User: A phenylalanine flanked by two lysines on a helix marks this site on antibiotic biosynthesis monooxygenase from Acidithrix ferrooxidans.

Target: MAIKVLFEFKLNENAIDQGKKKLSEILVDTRAFDGCVSVEVVADLKDATHYVLLETWRSKEHYFAYGKWRAGDGATDLGTFFSAPPAISLFEITDI

Starting nanobody: QVQLVETGGGLVQPGGSLRLSCAASGFTISEYVMGWARQVPGKGLEWVSYINKDGSTEYQDSVKGRFTISRDNAKSTVYLQMNSLKPEDTAVYYCATAEEEFLIKTFGASWGQGTQVTVSS

Backbone model:
Amino acid sequence: MAIKVLFEFKLNENAIDQGKKKLSEILVDTRAFDGCVSVEVVADLKDATHYVLLETWRSKEHYFAYGKWRAGDGATDLGTFFSAPPAISLFEITDI
Amino acid sequence: QVQLVETGGGLVQPGGSLRLSCAASGFTISEYVMGWARQVPGKGLEWVSYINKDGSTEYQDSVKGRFTISRDNAKSTVYLQMNSLKPEDTAVYYCATAEEEFLIKTFGASWGQGTQVTVSS
Repeated sequence: MAIKVLFEFKLNENAIDQGKKKLSEILVDTRAFDGCVSVEVVADLKDATHYVLLETWRSKEHYFAYGKWRAGDGATDLGTFFSAPPAISLFEITDI
Repeated sequence: QVQLVETGGGLVQPGGSLRLSCAASGFTISEYVMGWARQVPGKGLEWVSYINKDGSTEYQDSVKGRFTISRDNAKSTVYLQMNSLKPEDTAVYYCATAEEEFLIKTFGASWGQGTQVTVSS
């Protein structure tokens, strides 16, 4: 069952450009990962540090396989650019 | 409603000790991975430690031998005992809960609001 994932974070004010560049590099592998349907990167119109990734995955299991890879061989230094812990939310896609 | 509230932070001299507490509500902590991460000034977010459902523990290399994570299931509380503190341990410390351990390492956990630890002479 396909899911929507919202990955919200804030970048350090002094590292916005570096964080965006790092994210762009990271998302190459994310978008290519088995089960990734799409990733949109959106920026808050009122807070230039605040970003949301709008991700669609073919299943929770595909998303968790991706997360396990990022916890090991696929690890990145993206966390060094965050000013606070990110928020991740998983949603079922409804037919409303 | 899941809530995590950290306490026990403060100012301490190098070589000193602090014990952080995380009061959890809205869930049974023994059914989840519980952990700690910290936001280091200028260096961003890094995981510190976690305790698995079966009680096994893991530690970031920089804190091994100095920090100990534990939990009290009856009190729904997780602890981080921090000994031999160094200035580089200065950070906001966040308590976390997650379905699986990889979520602590990738910051996909649910987090508390944090408690400040400052190690300075």

How do they meet?

Expert: All structures and outcomes here are computed, not measured. With each chain numbered sequentially, the nanobody's CDR3 loop, including residues 99–108, lies against that helix, which carries target Lys60, Phe64 and Lys68. The nanobody's framework meets the target stretch from Gly79 to Pro85.

User: What do CDR3 mutations Thr106→Asp and Phe107→Leu do?

Expert: Predicted binding is greatly reduced. Thr106 rests against target Arg70 and Ala71, and Phe107 against target Pro86, but the variant has no reliable pose. Neither mutation can be blamed alone.

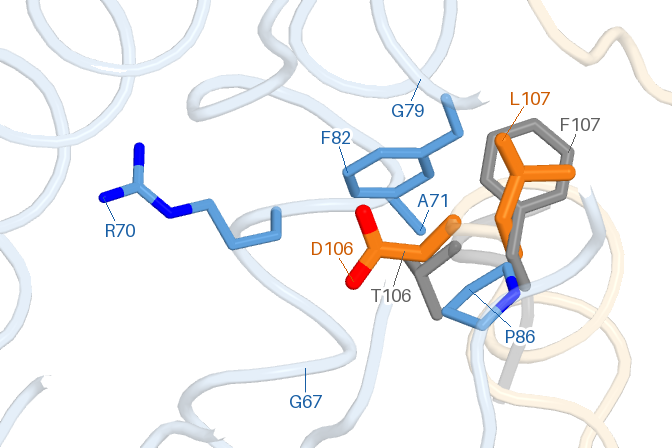
Thr106→Asp and Phe107→Leu near target Arg70, Ala71 and Pro86, with old side chains gray, new ones orange and target residues blue. The close-ups each come from a single predicted structure, whose polar contacts are dashed; the description keeps to bonds found in a majority of the models.

User: And Glu99→Met with Phe102→Arg?

Expert: Predicted affinity is far lower. Glu99 forms a salt bridge with target Lys60, and Phe102 covers target Phe64, Gly67 and Lys68. Removing both charge pairing and ring may explain why the model cannot place this variant.

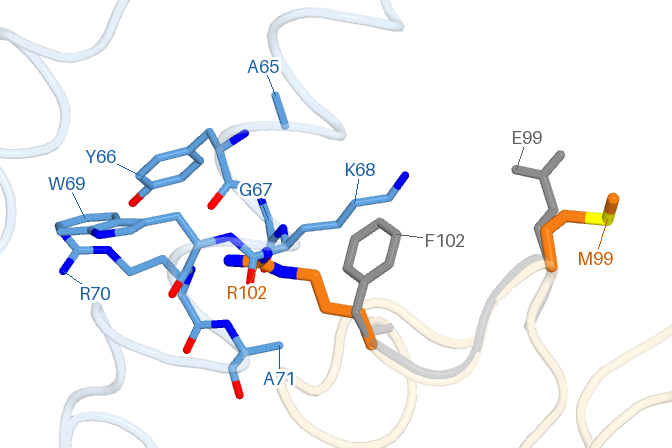
Phe102→Arg and Glu99→Met, overlaid on the earlier pose, with target Gly67, Lys68 and Ala71.

User: What about Glu99→Asp alone?

Expert: Predicted binding is reduced. The charge remains, but the bridge to target Lys60 disappears, probably because aspartate is one carbon shorter.

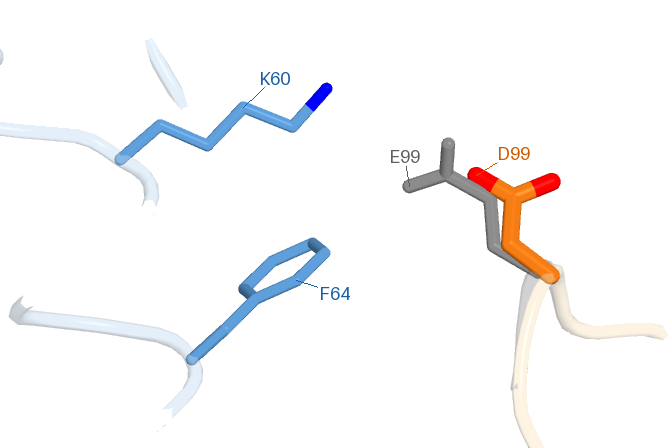
Glu99→Asp with target Lys60 and Phe64.

User: How do Phe107→Leu and Gly108→His fare?

Expert: Predicted binding is improved, and both enter the running best. Leu107 keeps target Pro86 and adds Phe82. Gly108 only grazes target Ile88, whereas histidine lies against it and Phe7, plausibly filling space over these strand residues. Binder Leu103 also gains contact with target Phe64. The mutations share the credit.

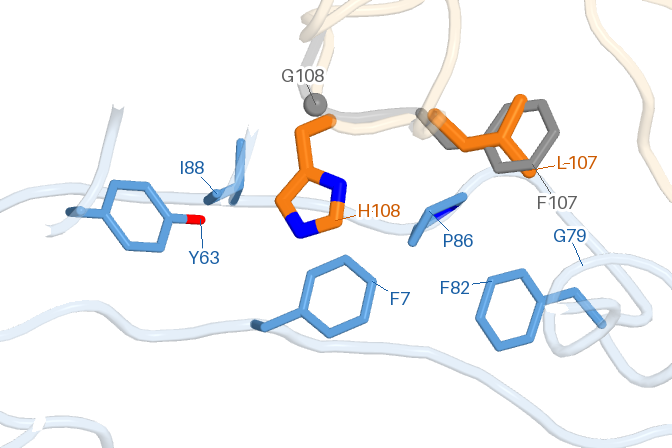
Phe107→Leu and Gly108→His with target Phe7, Phe82, Pro86 and Ile88.

User: Then Leu107→Met?

Expert: Predicted affinity is much lower. Methionine retains target Pro86 but loses Phe82. Branched leucine may fit better, though that small difference hardly explains so large a drop.

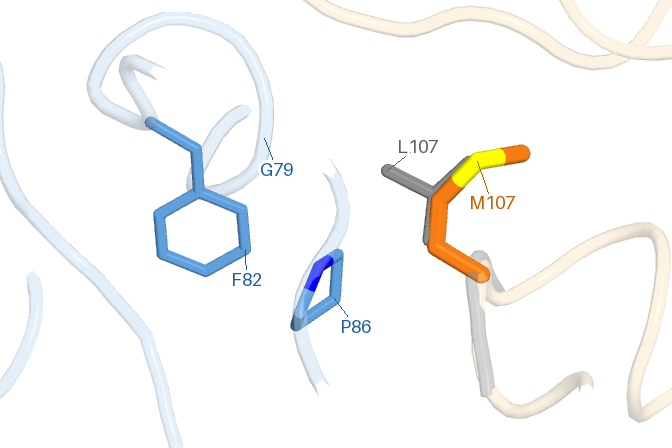
Leu107→Met with target Gly79, Phe82 and Pro86.

User: What follows from Leu103→Met and Thr106→Trp?

Expert: Predicted affinity is higher, making this the running best. Met103 meets target Phe64 as leucine does. Trp106 keeps target Arg70 and trades Ala71 for Tyr63, Tyr66 and Gly67, whose lack of a side chain likely lets the broad ring approach the helix. The pair gains even though binder Leu107 loses its packing on target Phe82 and Pro86.

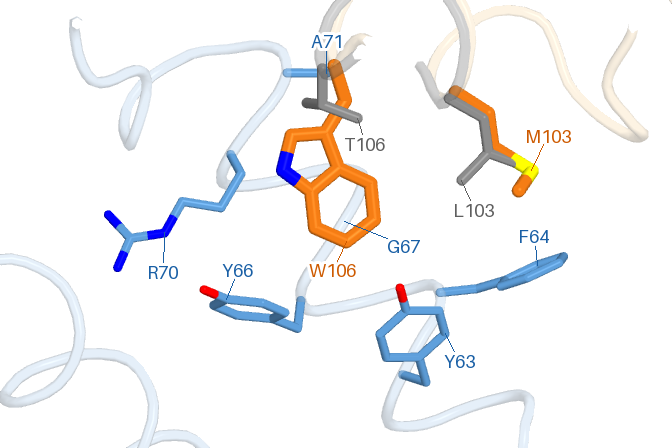
Leu103→Met and Thr106→Trp with target Tyr63, Phe64, Tyr66, Gly67 and Arg70.

User: Suppose the round brings Glu99→Asn and Phe102→Arg?

Expert: Predicted binding is sharply reduced. No dependable pose emerges. Neutral asparagine cannot replace the salt bridge to target Lys60, and arginine would put positive charge beside target Lys68; either could contribute.

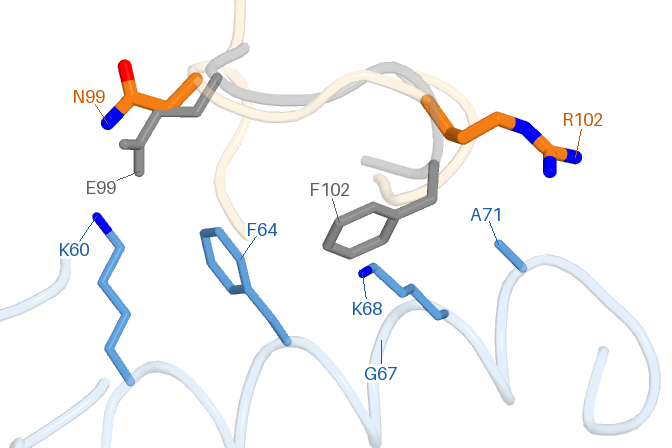
Glu99→Asn and Phe102→Arg, overlaid on the earlier pose, with target Lys60, Phe64 and Lys68.

User: And Phe102→Leu with Met103→Phe?

Expert: Predicted affinity is far lower. Both original residues touch target Phe64, and the variant's placement is uncertain. Since the replacements are also hydrophobic, shape seems to matter here.

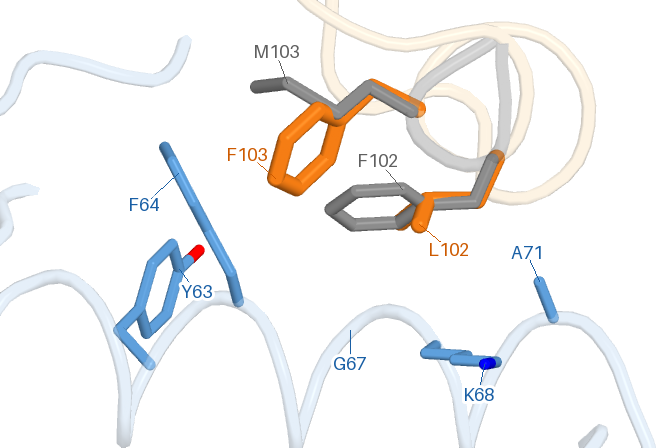
Phe102→Leu and Met103→Phe with target Phe64, Gly67 and Lys68.

User: What happens with Leu107→Asp and His108→Pro?

Expert: Predicted binding is greatly reduced, with no trustworthy pose. Leu107 now only brushes target Pro86, but aspartate brings charge to a nonpolar area. Proline removes the ring lying against target Phe7 and Ile88 and may distort the loop.

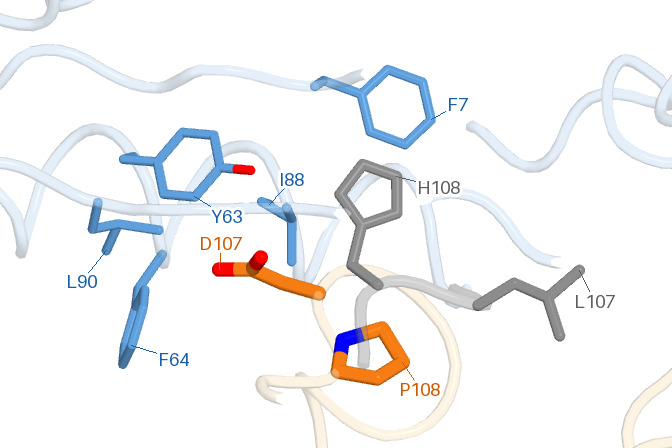
Leu107→Asp and His108→Pro, overlaid on the earlier pose, with target Phe7 and Ile88.

User: How about Glu99→Asp and Glu100→Asp?

Expert: Predicted affinity is much lower. In the running best, Glu99 pairs with target Lys60, and Glu100, initially paired with target Lys68, leans on Phe64. Neither aspartate holds a contact, suggesting insufficient reach. Binder Phe102 also loses target Phe64 and Gly67.

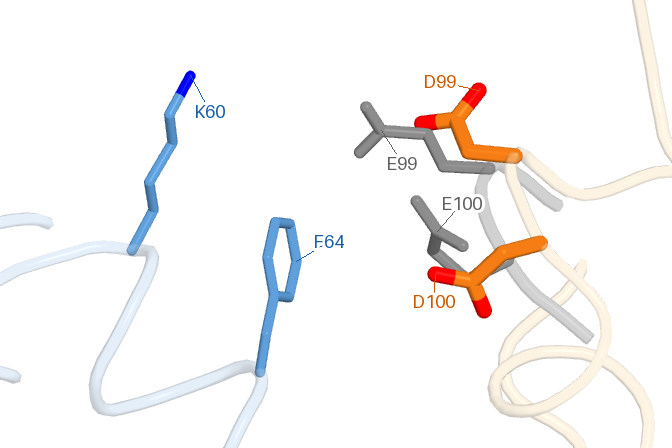
Glu99→Asp and Glu100→Asp with target Lys60 and Phe64.

User: What does Met103→Thr do?

Expert: Predicted binding is strongly reduced. Threonine, shorter and more polar, loses target Phe64, as does binder Glu100, while binder Phe102 picks up target Ala71. Methionine may therefore also help position its neighbors.

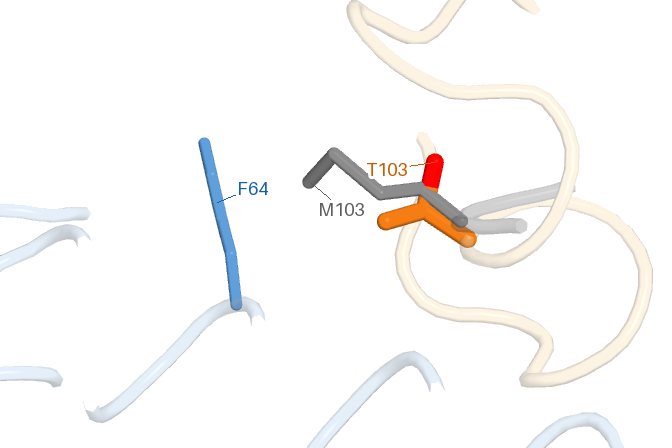
Met103→Thr with target Phe64.

User: And Met103→Val with His108→Phe?

Expert: Again, predicted affinity is far lower. Valine, as short as threonine, has no lasting hold on target Phe64, and Phe108 keeps target Ile88 but loses Phe7. Either loss could matter.

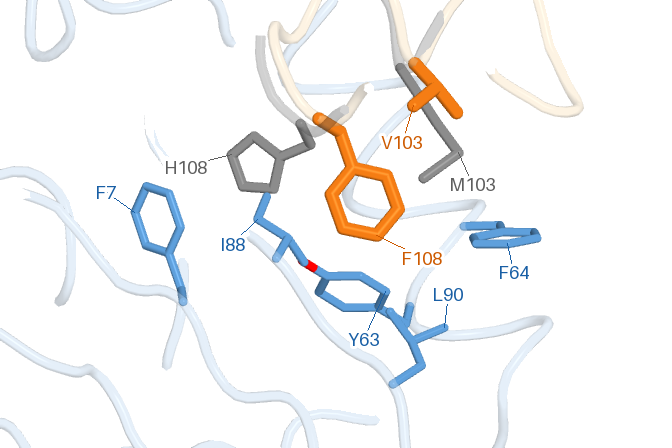
Met103→Val and His108→Phe with target Phe7, Phe64 and Ile88.

User: Where does Trp106→Leu lead?

Expert: Predicted binding is greatly reduced. Leucine touches target Gly67, Arg70 and Ala71 but loses Tyr63 and Tyr66. Binder Leu107 regains target Pro86, and hydrogen bonds form from binder His108 to target Tyr63 and between the backbones of binder Gly44 and target Thr80. These apparently cannot replace tryptophan's aromatic packing.

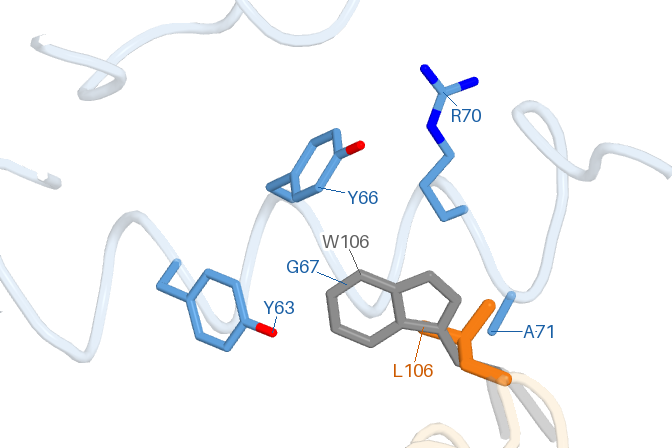
Trp106→Leu with target Tyr63, Tyr66, Gly67, Arg70 and Ala71.

User: What about Phe102→Tyr?

Expert: Predicted affinity is lower. The ring keeps target Gly67 and Lys68 but exchanges Phe64 for Ala71. Binder Glu99 loses its salt bridge and Glu100 its contact with target Phe64, so the added hydroxyl may displace this part of the loop.

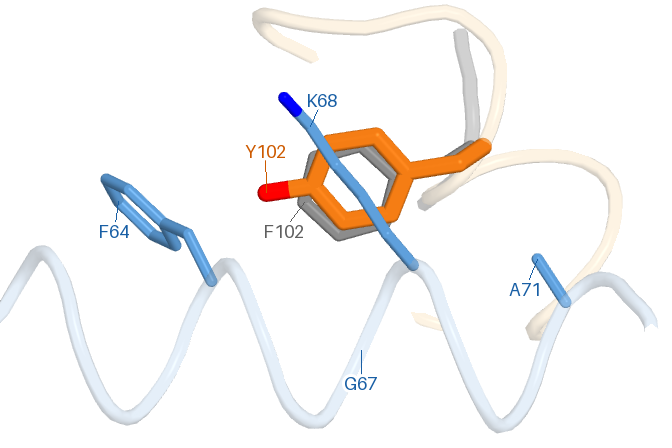
Phe102→Tyr with target Phe64, Gly67, Lys68 and Ala71.

User: And Lys105→Ile?

Expert: Predicted binding is improved, and the mutation joins the running best. Lysine by now scarcely reaches target Ala71, while isoleucine settles against it. A nonpolar side chain likely suits alanine's methyl group, and shedding positive charge near target Arg70 may help.

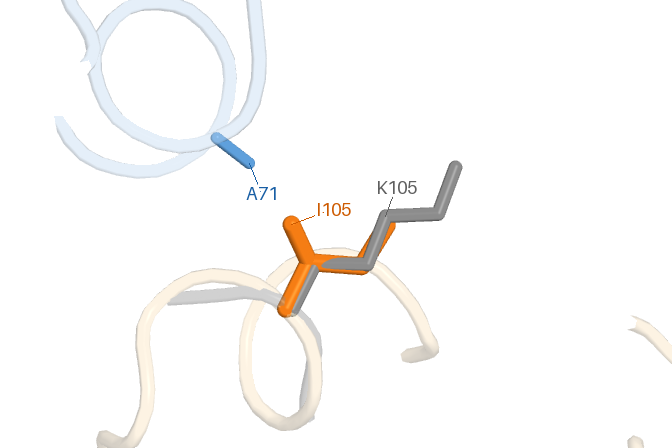
Lys105→Ile with target Ala71.

User: How do Glu99→Lys and Leu107→Asp compare?

Expert: Predicted affinity is far lower, and the pose is unresolved. Lysine would face target Lys60 with like charge, and aspartate replaces a leucine that skims nonpolar target Gly79 and Pro86. Their effects cannot be separated.

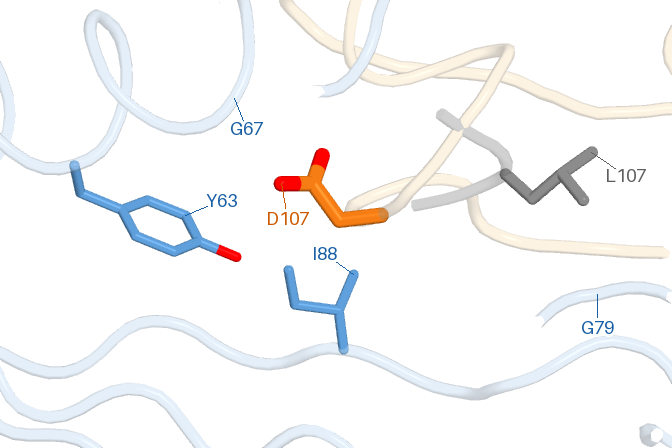
Leu107→Asp, overlaid on the earlier pose, with target Tyr63, Gly67, Gly79 and Ile88.

User: And Met103→Tyr with Leu107→Trp?

Expert: Predicted binding is sharply reduced. Tyr103 still meets target Phe64, and Trp107 engages target Gly79, Phe82 and Pro86 more fully than leucine. However, binder Glu99 loses target Lys60 and Glu100 loses target Phe64, suggesting that the added bulk shifts the loop.

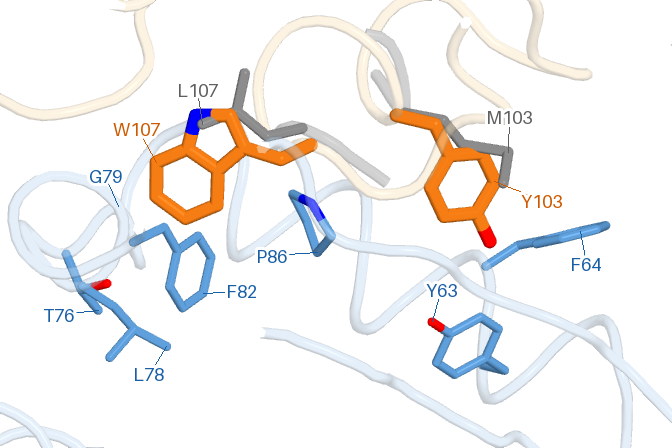
Met103→Tyr and Leu107→Trp with target Phe64, Gly79, Phe82 and Pro86.

User: Which design is best overall?

Expert: The one carrying Leu103→Met, Lys105→Ile, Thr106→Trp, Phe107→Leu and Gly108→His. Its predicted affinity is far higher than the starting nanobody's, and its interface is modelled with confidence.

Final nanobody: QVQLVETGGGLVQPGGSLRLSCAASGFTISEYVMGWARQVPGKGLEWVSYINKDGSTEYQDSVKGRFTISRDNAKSTVYLQMNSLKPEDTAVYYCATAEEEFMIIWLHASWGQGTQVTVSS

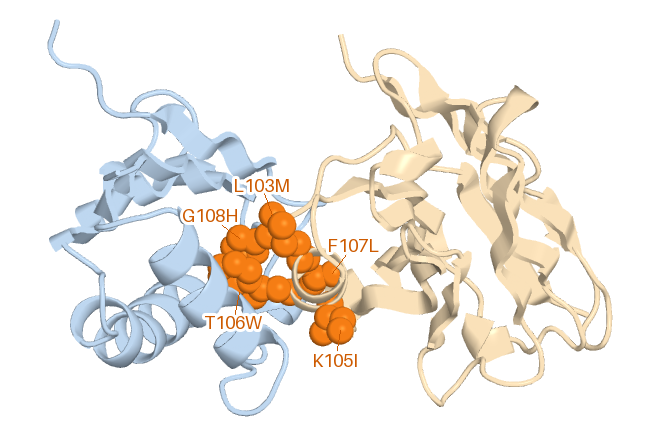
The final complex, with the target pale blue, the binder pale orange and side chains differing from the start as orange spheres.

User: What does this target want from a binder?

Expert: The predictions favor close packing around target Phe64, supplied by binder Glu100, Phe102 and a long, flexible Met103, with Glu99 reaching target Lys60. They favor a broad aromatic at binder position 106 against target Tyr63, Tyr66, Gly67 and Arg70, and nonpolar Ile105 on target Ala71. Binder His108 covers target Phe7 and Ile88, while leucine is preferred to methionine at binder position 107 despite its slight final contact.

The unmutated framework completes the interface. Binder Leu45, Tyr94 and Trp111 surround target Pro85, and binder Gln39, Leu45 and Trp111 hydrogen-bond to the target backbone at Phe82, Gly79 and Pro86, respectively.

In the binder, the predictions argue against shortening residues 99, 103 or 106 and against adding a hydroxyl at 102. Positive charge at 99 or 102, aspartate at 107 and large rings at 103 also look unfavorable, though these appear only in paired mutations.